# Redesigning a minibinder for a GST N-terminal domain-containing protein

The target is a GST N-terminal domain-containing protein from Alphaproteobacteria.

Target sequence: MKLLYTVTSPIARKCRIMARELNLMDQIEEVITTTRSEDALIMKNNPNGMVPTLETDEGFNIVESMAICNYLEKQSNNKEFITQDEKKYWQIYALDSIASQTFESIVSRARERIYKPEEFHYPDGIKHEQGRAERTLDLLEKESPNYIDTFNKLHVTIGLCGLVLDNVFPNEEWKNNRRNLANIYESFMKRDSFSDTIIKKD

Starting binder: MKYSKKDYKRIIMLMSGFGDNKEFYKDLLEELSEDYLDKIFQKLKDYKKNPDMDPEEVVEQMQKIVLEGYKQ

Here is the predicted structure of the unmutated complex.
């Protein structure tokens, strides 16, 4: 399988981390692409020019990060990472879908701060996206007894939310009154799947 | 220093994006020849003059220049 990504995309990094946690790296070629030129490599696999994109061994393409992660789970035998109790699996899946929407919202808000000059920022839109993130983080903290026992895909999503928040919004105290999320973030940062996806000099 | 510390920080933020890649790009910028640094800082200058430019295209161009200069 080929996973097309950029080094700056935290959404693509989720798929790279999932592939490692699922013990699939012997079956996956990670391919760096550009996304903006009409001759970019990604255009062969995804007409939207967006990462992540997974080319399967059957030759079809999956272009959405949760869809990619679900496909990767079906390719894996890692019973420690994949929740085996079906009711608990779907409870975690439901929370991960909410967390994934919030993750994209955090990335969207971060994009405005990183890329747009300050005079073009939309303060009310930024505040709205921040409110979405705060409500979801509170929900995930409250629901933590339902998913915290073993490291799973929702922990990866939470960890990446924390990574973007800490790097782009360091003055937001997102960990306050969210001890379980803070512990998840700390544990996430200790994993090989996290450190192996940091860009390094050869 | 030919270029300001503020502009260096801006380029590092643009190239590293959302995560923990800042030290990687900081280290690469410190190793680049002046010719490659001039190209990268020209991209920042062009972007400042025309903020309607696609910032992700500007970043991809900067990253390409960094990688080409690192190989030299």
């Amino acid at each position: 399988m080929k996973l097309l990504y950029t080094v700056t995309s935290p959404i693509a990094r989720k798929c790279r981390i999932m592939a490692r946690e699922l013990n699939l790296m012997d079956q996956i070629e990670e391919v760096i692409t550009t996304t903006r030129s009409e001759d970019a490599l990604i255009m062969k696999n995804n007409p939207n020019g967006m990462v992540p994109t997974l080319e399967t061994d059957e030759g079809f393409n999956i272009v959405e990060s949760m869809a990619i992660c679900n496909y990767l789970e079906k390719q894996s035998n890692n019973k420690e990472f994949i929740t085996q109790d079906e009711k608990k699996y779907w409870q975690i899946y439901a929370l991960d879908s909410i967390a994934s929407q919030t993750f994209e919202s955090i990335v969207s808000r971060a994009r405005e701060r990183i890329y747009k000059p300050e005079e073009f920022h939309y303060p009310d839109g930024i505040k709205h996206e921040q409110g979405r993130a705060e409500r979801t983080l509170d929900l995930l903290e409250k629901e933590s007894p339902n998913y915290i026992d073993t490291f799973n895909k929702l922990h990866v999503t939470i960890g990446l939310c924390g990574l973007v928040l800490d790097n782009v919004f360091p003055n937001e105290e997102w960990k306050n009154n969210r001890r379980n999320l803070a512990n998840i973030y700390e544990s996430f940062m200790k994993r090989d799947s996290f450190s192996d996806t940091i860009i390094k000099k050869d | 220093m030919k270029y300001s510390k503020k502009d260096y920080k801006r380029i590092i933020m643009l190239m590293s994006g959302f995560g923990d890649n800042k030290e990687f790009y900081k280290d690469l910028l410190e190793e680049l020849s002046e010719d490659y640094l001039d190209k990268i800082f020209q991209k920042l200058k062009d972007y400042k003059k025309n903020p309607d430019m696609d910032p992700e295209e500007v970043v991809e161009q900067m990253q390409k220049i960094v990688l080409e200069g690192y190989k030299q």

However plausible they seem, all structures and binding effects here are computed, not measured.

## The central loop and flanking helices

Q: What follows from the binder replacements Leu14Met, Asp20Glu, Asp27Pro and Glu60Arg? On the target, Leu14 meets Tyr115, Asp20 pairs with Arg13, Asp27 grazes Lys201, and Glu60 hydrogen-bonds to Thr35.

A: Predicted binding is far weaker, and no reliable pose emerges. Proline may disrupt helix 2, but the other replacements could share the blame.

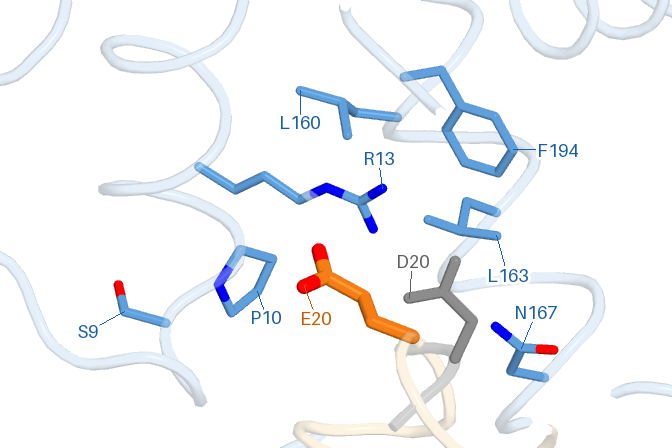
Asp20Glu near target Arg13, Leu163 and Asn167, with the old side chain gray, the new one orange and target residues blue. Dashes in these pictures mark polar contacts in a single prediction; some don't hold up in repeat predictions, and the text doesn't count them.

Q: What about Asp27Glu with Pro51Val? Asp27 brushes target Lys201, and loop residue Pro51 rests on target Phe120.

A: This mutant is inferior by the score, and its placement is uncertain. Losing proline's rigidity may loosen the loop.

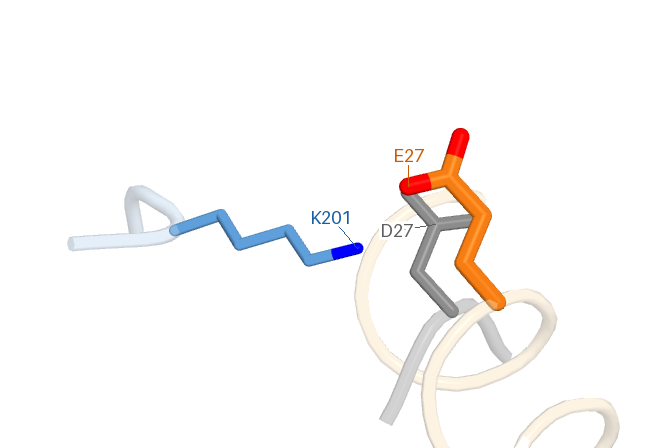
Asp27Glu beside target Lys201.

Q: How do Phe24Gly, Glu57Leu, Glu60Asp and Gln63Arg fare? Phe24 covers target Ile199, Lys200 and Lys201. In helix 4, Glu57 touches target Arg36, Glu60 binds Thr35, and Gln63 skims Val7 and Thr8.

A: Predicted binding is weaker. Gly24 and Arg63 only graze the target, while Leu57 and Asp60 make no lasting contact. Losses on two helices probably outweigh small gains elsewhere.

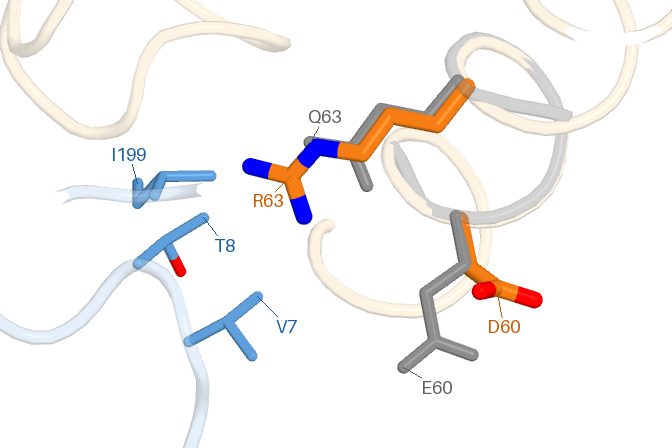
Glu60Asp and Gln63Arg near target Val7, Thr8 and Ile199, with the old binder laid onto the new pose.

Q: Met13, in helix 1, lies against target Ile114. What does Met13Arg do?

A: The score is essentially unchanged. The arginine still meets Ile114 and hydrogen-bonds to the backbone of target Asn167, but binder Arg10 loses its bond to Tyr115. Gain and loss may cancel.

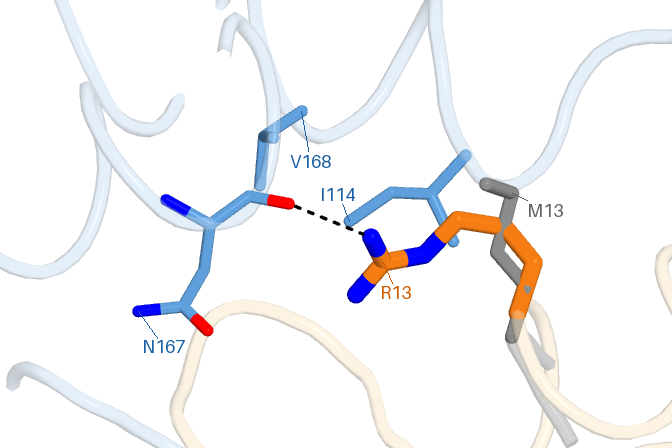
Met13Arg among target Ile114, Asn167 and Val168.

Q: What if Arg10Gln and Glu56Gln remove two charges? Arg10 bonds to the target backbone at Ile114 and Tyr115, while Glu56 forms salt bridges with Arg36 and Arg111.

A: Predicted binding stays about level. Gln10 disengages and Gln56 only leans on Arg36. Perhaps these polar bonds barely repay the cost of displacing water.

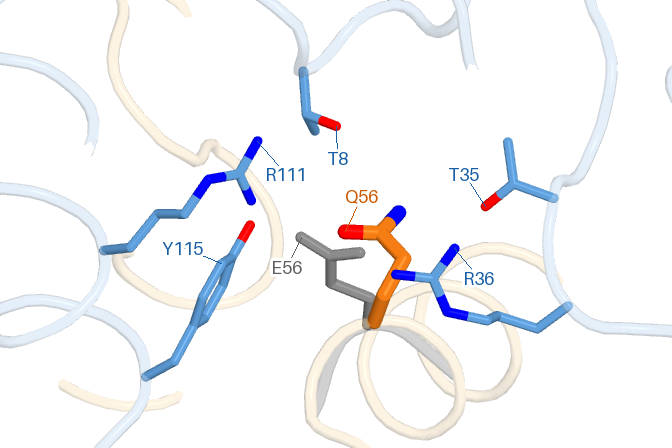
Glu56Gln near target Arg36, Arg111 and Tyr115.

## Helix 2 and the target's tail

Q: Phe24 lies along target Ile199, Lys200 and Lys201. What is the effect of Phe24Leu?

A: By the score, it is inferior. Leucine keeps Ile199 and Lys201 but loses Lys200, suggesting that a broad ring covers this stretch better.

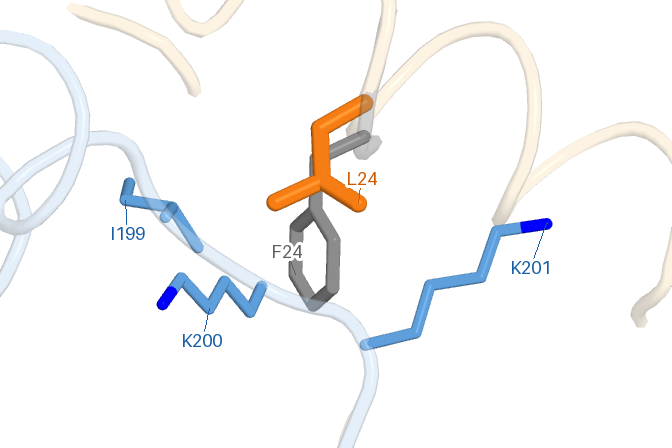
Phe24Leu against target Ile199, Lys200 and Lys201.

Q: One turn along, Leu28 touches target Lys201. What comes of Leu28Lys?

A: The score hardly moves. Lys28 just reaches target Asp202, while binder Asp27 gains a salt bridge to Lys201, possibly offsetting the lost packing. The starting design remains the running best.

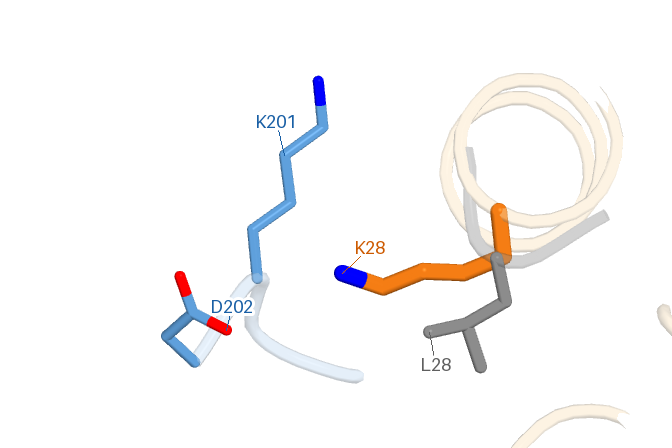
Leu28Lys near target Lys201 and Asp202.

Q: Suppose Arg10Tyr, Met15Leu, Phe24Tyr and Tyr70Glu come together? Arg10 bonds to target Ile114 and Tyr115, and Phe24 covers Ile199 through Lys201. Met15 and Tyr70 lightly touch Thr8 and Lys201, respectively.

A: Weaker binding is predicted. Tyr10 bonds only to Ile114 and Glu70 loses contact, while Leu15 and Tyr24 keep their partners. No single cause can be isolated.

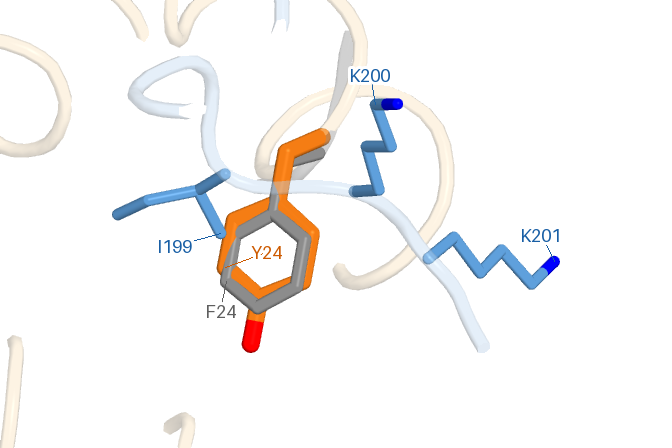
Phe24Tyr beside target Ile199, Lys200 and Lys201.

Q: And Phe24Tyr alone, on that same stretch of the target?

A: Predicted binding is stronger, and this mutant becomes the running best. The ring touches the same residues, so the contacts do not explain the gain, though a hydroxyl may suit this partly polar surface. The previous loss presumably involved the accompanying replacements.

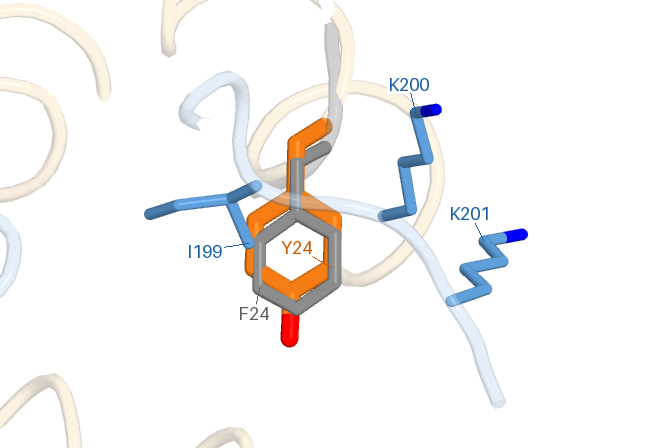
Phe24Tyr along target Ile199, Lys200 and Lys201.

Q: In the running best, Tyr70 of helix 4 rests against target Lys201. How does Tyr70Arg compare?

A: It is inferior by the score. Arg70 makes no stable contact, and binder Leu28 also loses Lys201. Charge repulsion is possible, but glutamate disengaged here too, so losing the ring is the simpler inference.

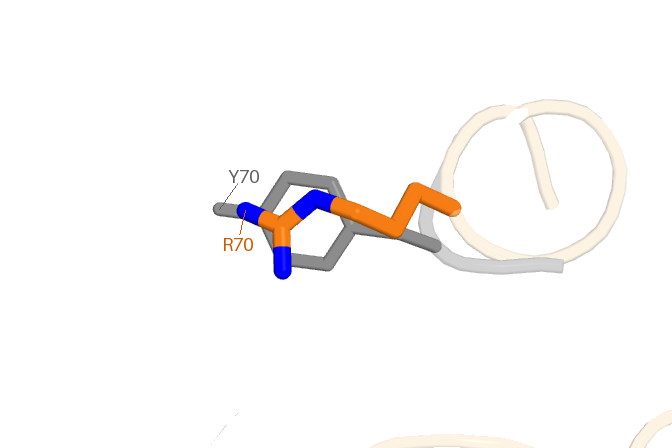
Tyr70Arg, with the old binder laid onto the new pose and no target residue close enough to draw.

## Around the central loop

Q: Lys22, early in helix 2, hydrogen-bonds to the backbone of target Asn167. What happens with Lys22Leu?

A: Predicted binding becomes far weaker. Leucine's side chain cannot donate that bond, and binder Asn21 also loses its bond to target Val7. Although binder Gly19 picks up Asn167, the lysine seems important for seating this region.

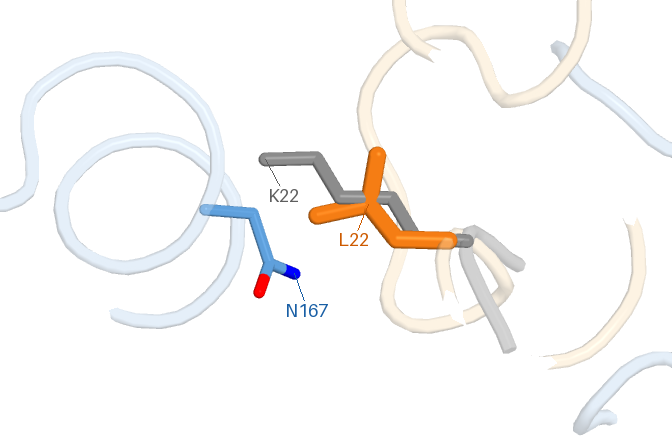
Lys22Leu beside target Asn167.

Q: What do Asp20Gln, Tyr24Lys, Glu60Ile and Gln63Tyr produce? On the target, Asp20 pairs with Arg13, Tyr24 covers Ile199 through Lys201, Glu60 bonds to Thr35, and Gln63 brushes Val7 and Thr8.

A: The mutant is far inferior by the score and has no dependable pose. Removing a salt bridge, a ring and hydrogen bonds together probably costs too much.

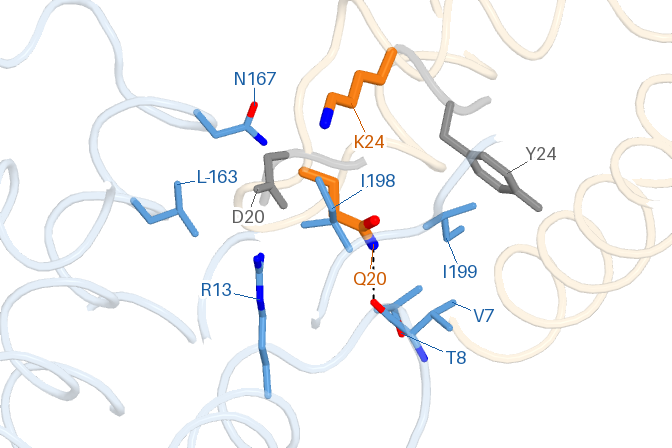
Asp20Gln and Tyr24Lys near target Arg13, Asn167 and Ile199.

## Helices 3 and 4 and the loops

Q: Lys48, in helix 3, has no regular partner, while Glu57 touches target Arg36. Where do Lys48Leu and Glu57Lys lead?

A: They lead to far weaker predicted binding. Leu48 meets target Pro117, Lys57 leaves Arg36, and the binder shifts, breaking the bonds from its Arg10 to Tyr115 and its Asn21 to Val7. The new hydrophobic contact may pull it out of position.

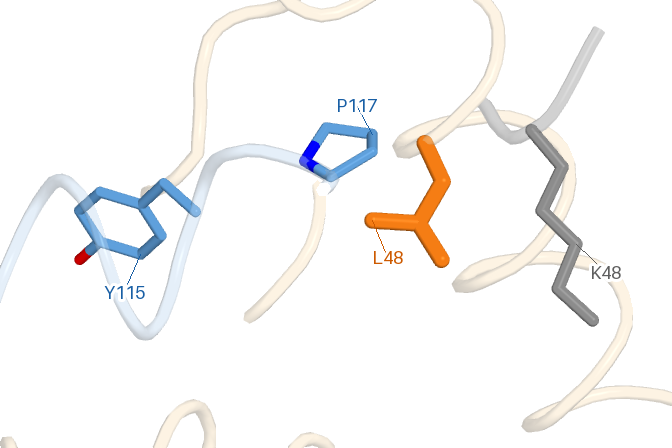
Lys48Leu near target Tyr115 and Pro117.

Q: What if Glu57Lys comes with Ser16Gly, Phe18Leu and Asp35Glu? Glu57 touches target Arg36, Ser16 skims Thr8, and Asp35 has no steady partner. Phe18 nestles among target Pro10, Val107, Ala110, Arg111, Ile114 and Val164.

A: This mutant is superior by the score and becomes the running best. Leu18 gives up Val107 and Val164, while the other replaced positions keep their contacts or lack of them. The contacts leave the gain unexplained, though leucine may fit more easily. Lys57 is evidently tolerable in this setting.

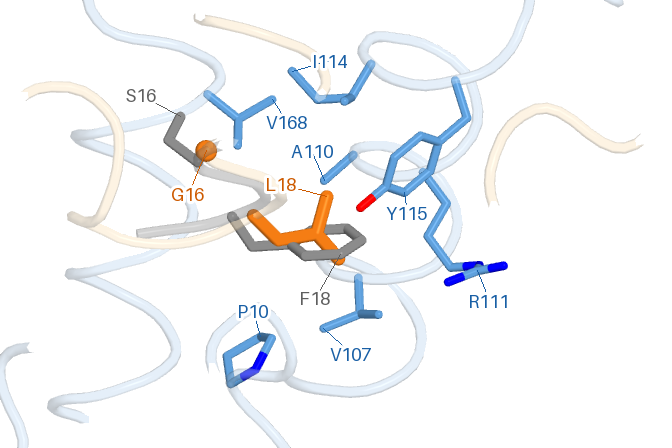
Phe18Leu and Ser16Gly near target Pro10, Arg111 and Ile114.

Q: Tyr47 bonds to the backbone of target Tyr115 and touches Pro117, while loop residue Asp54 pairs with Arg36. What do Tyr47Phe and Asp54Glu bring?

A: Predicted binding is stronger, so both are kept. Phe47 only grazes Tyr115, but the longer Glu54 adds packing to the Arg36 salt bridge. Binder Gly19 and Asp20 gain hydrogen bonds to target Thr8 and Asn167, respectively. The loop may settle better, though neither replacement alone can be credited.

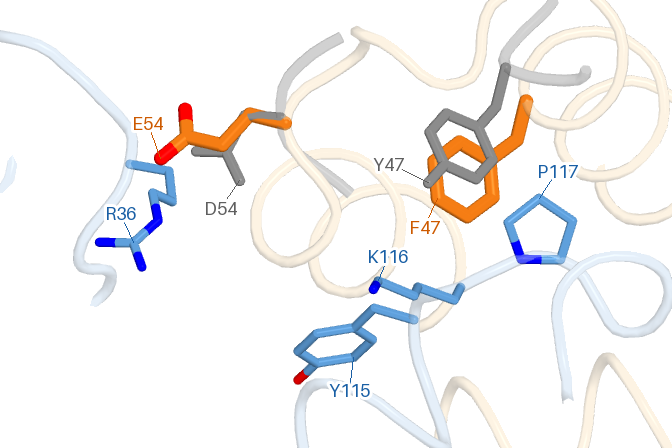
Tyr47Phe and Asp54Glu near target Arg36, Tyr115 and Pro117.

## What the target asks of a binder

The best design carries Ser16Gly, Phe18Leu, Phe24Tyr, Asp35Glu, Tyr47Phe, Asp54Glu and Glu57Lys. Its interface is confidently modelled, and its predicted binding is far stronger than the starting design's.

Final binder: MKYSKKDYKRIIMLMGGLGDNKEYYKDLLEELSEEYLDKIFQKLKDFKKNPDMEPEKVVEQMQKIVLEGYKQ

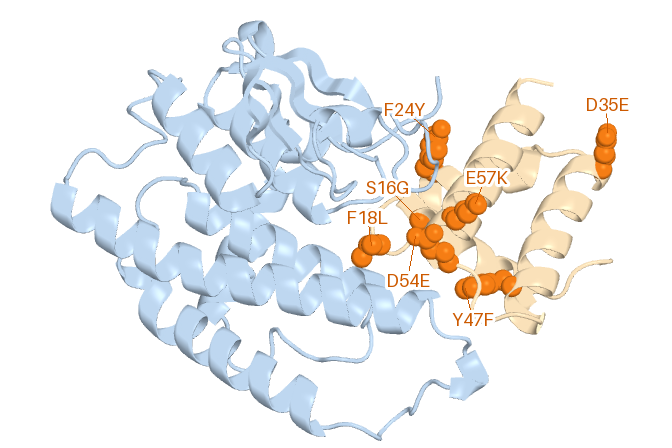
The final complex, with the target pale blue, the binder pale orange and side chains that differ from the start as orange spheres.

The predictions favor aromatic rings along the target's tail, with tyrosine at binder positions 24 and 70, and Lys22 bonding to the backbone of target Asn167. Single replacements support these preferences.

Less directly, they favor a hydrophobic residue at binder position 18 against target Pro10 and Ile114, and acidic binder residues facing polar partners: Asp20 at Arg13, Glu54 at Arg36 and Glu60 at Thr35. Binder positions 10, 13, 28 and 56 tolerate some change.

The predictions argue against shrinking the ring at 24 or putting leucine at 22. More tentatively, they discourage proline within helix 2 and new hydrophobic contacts that displace the binder.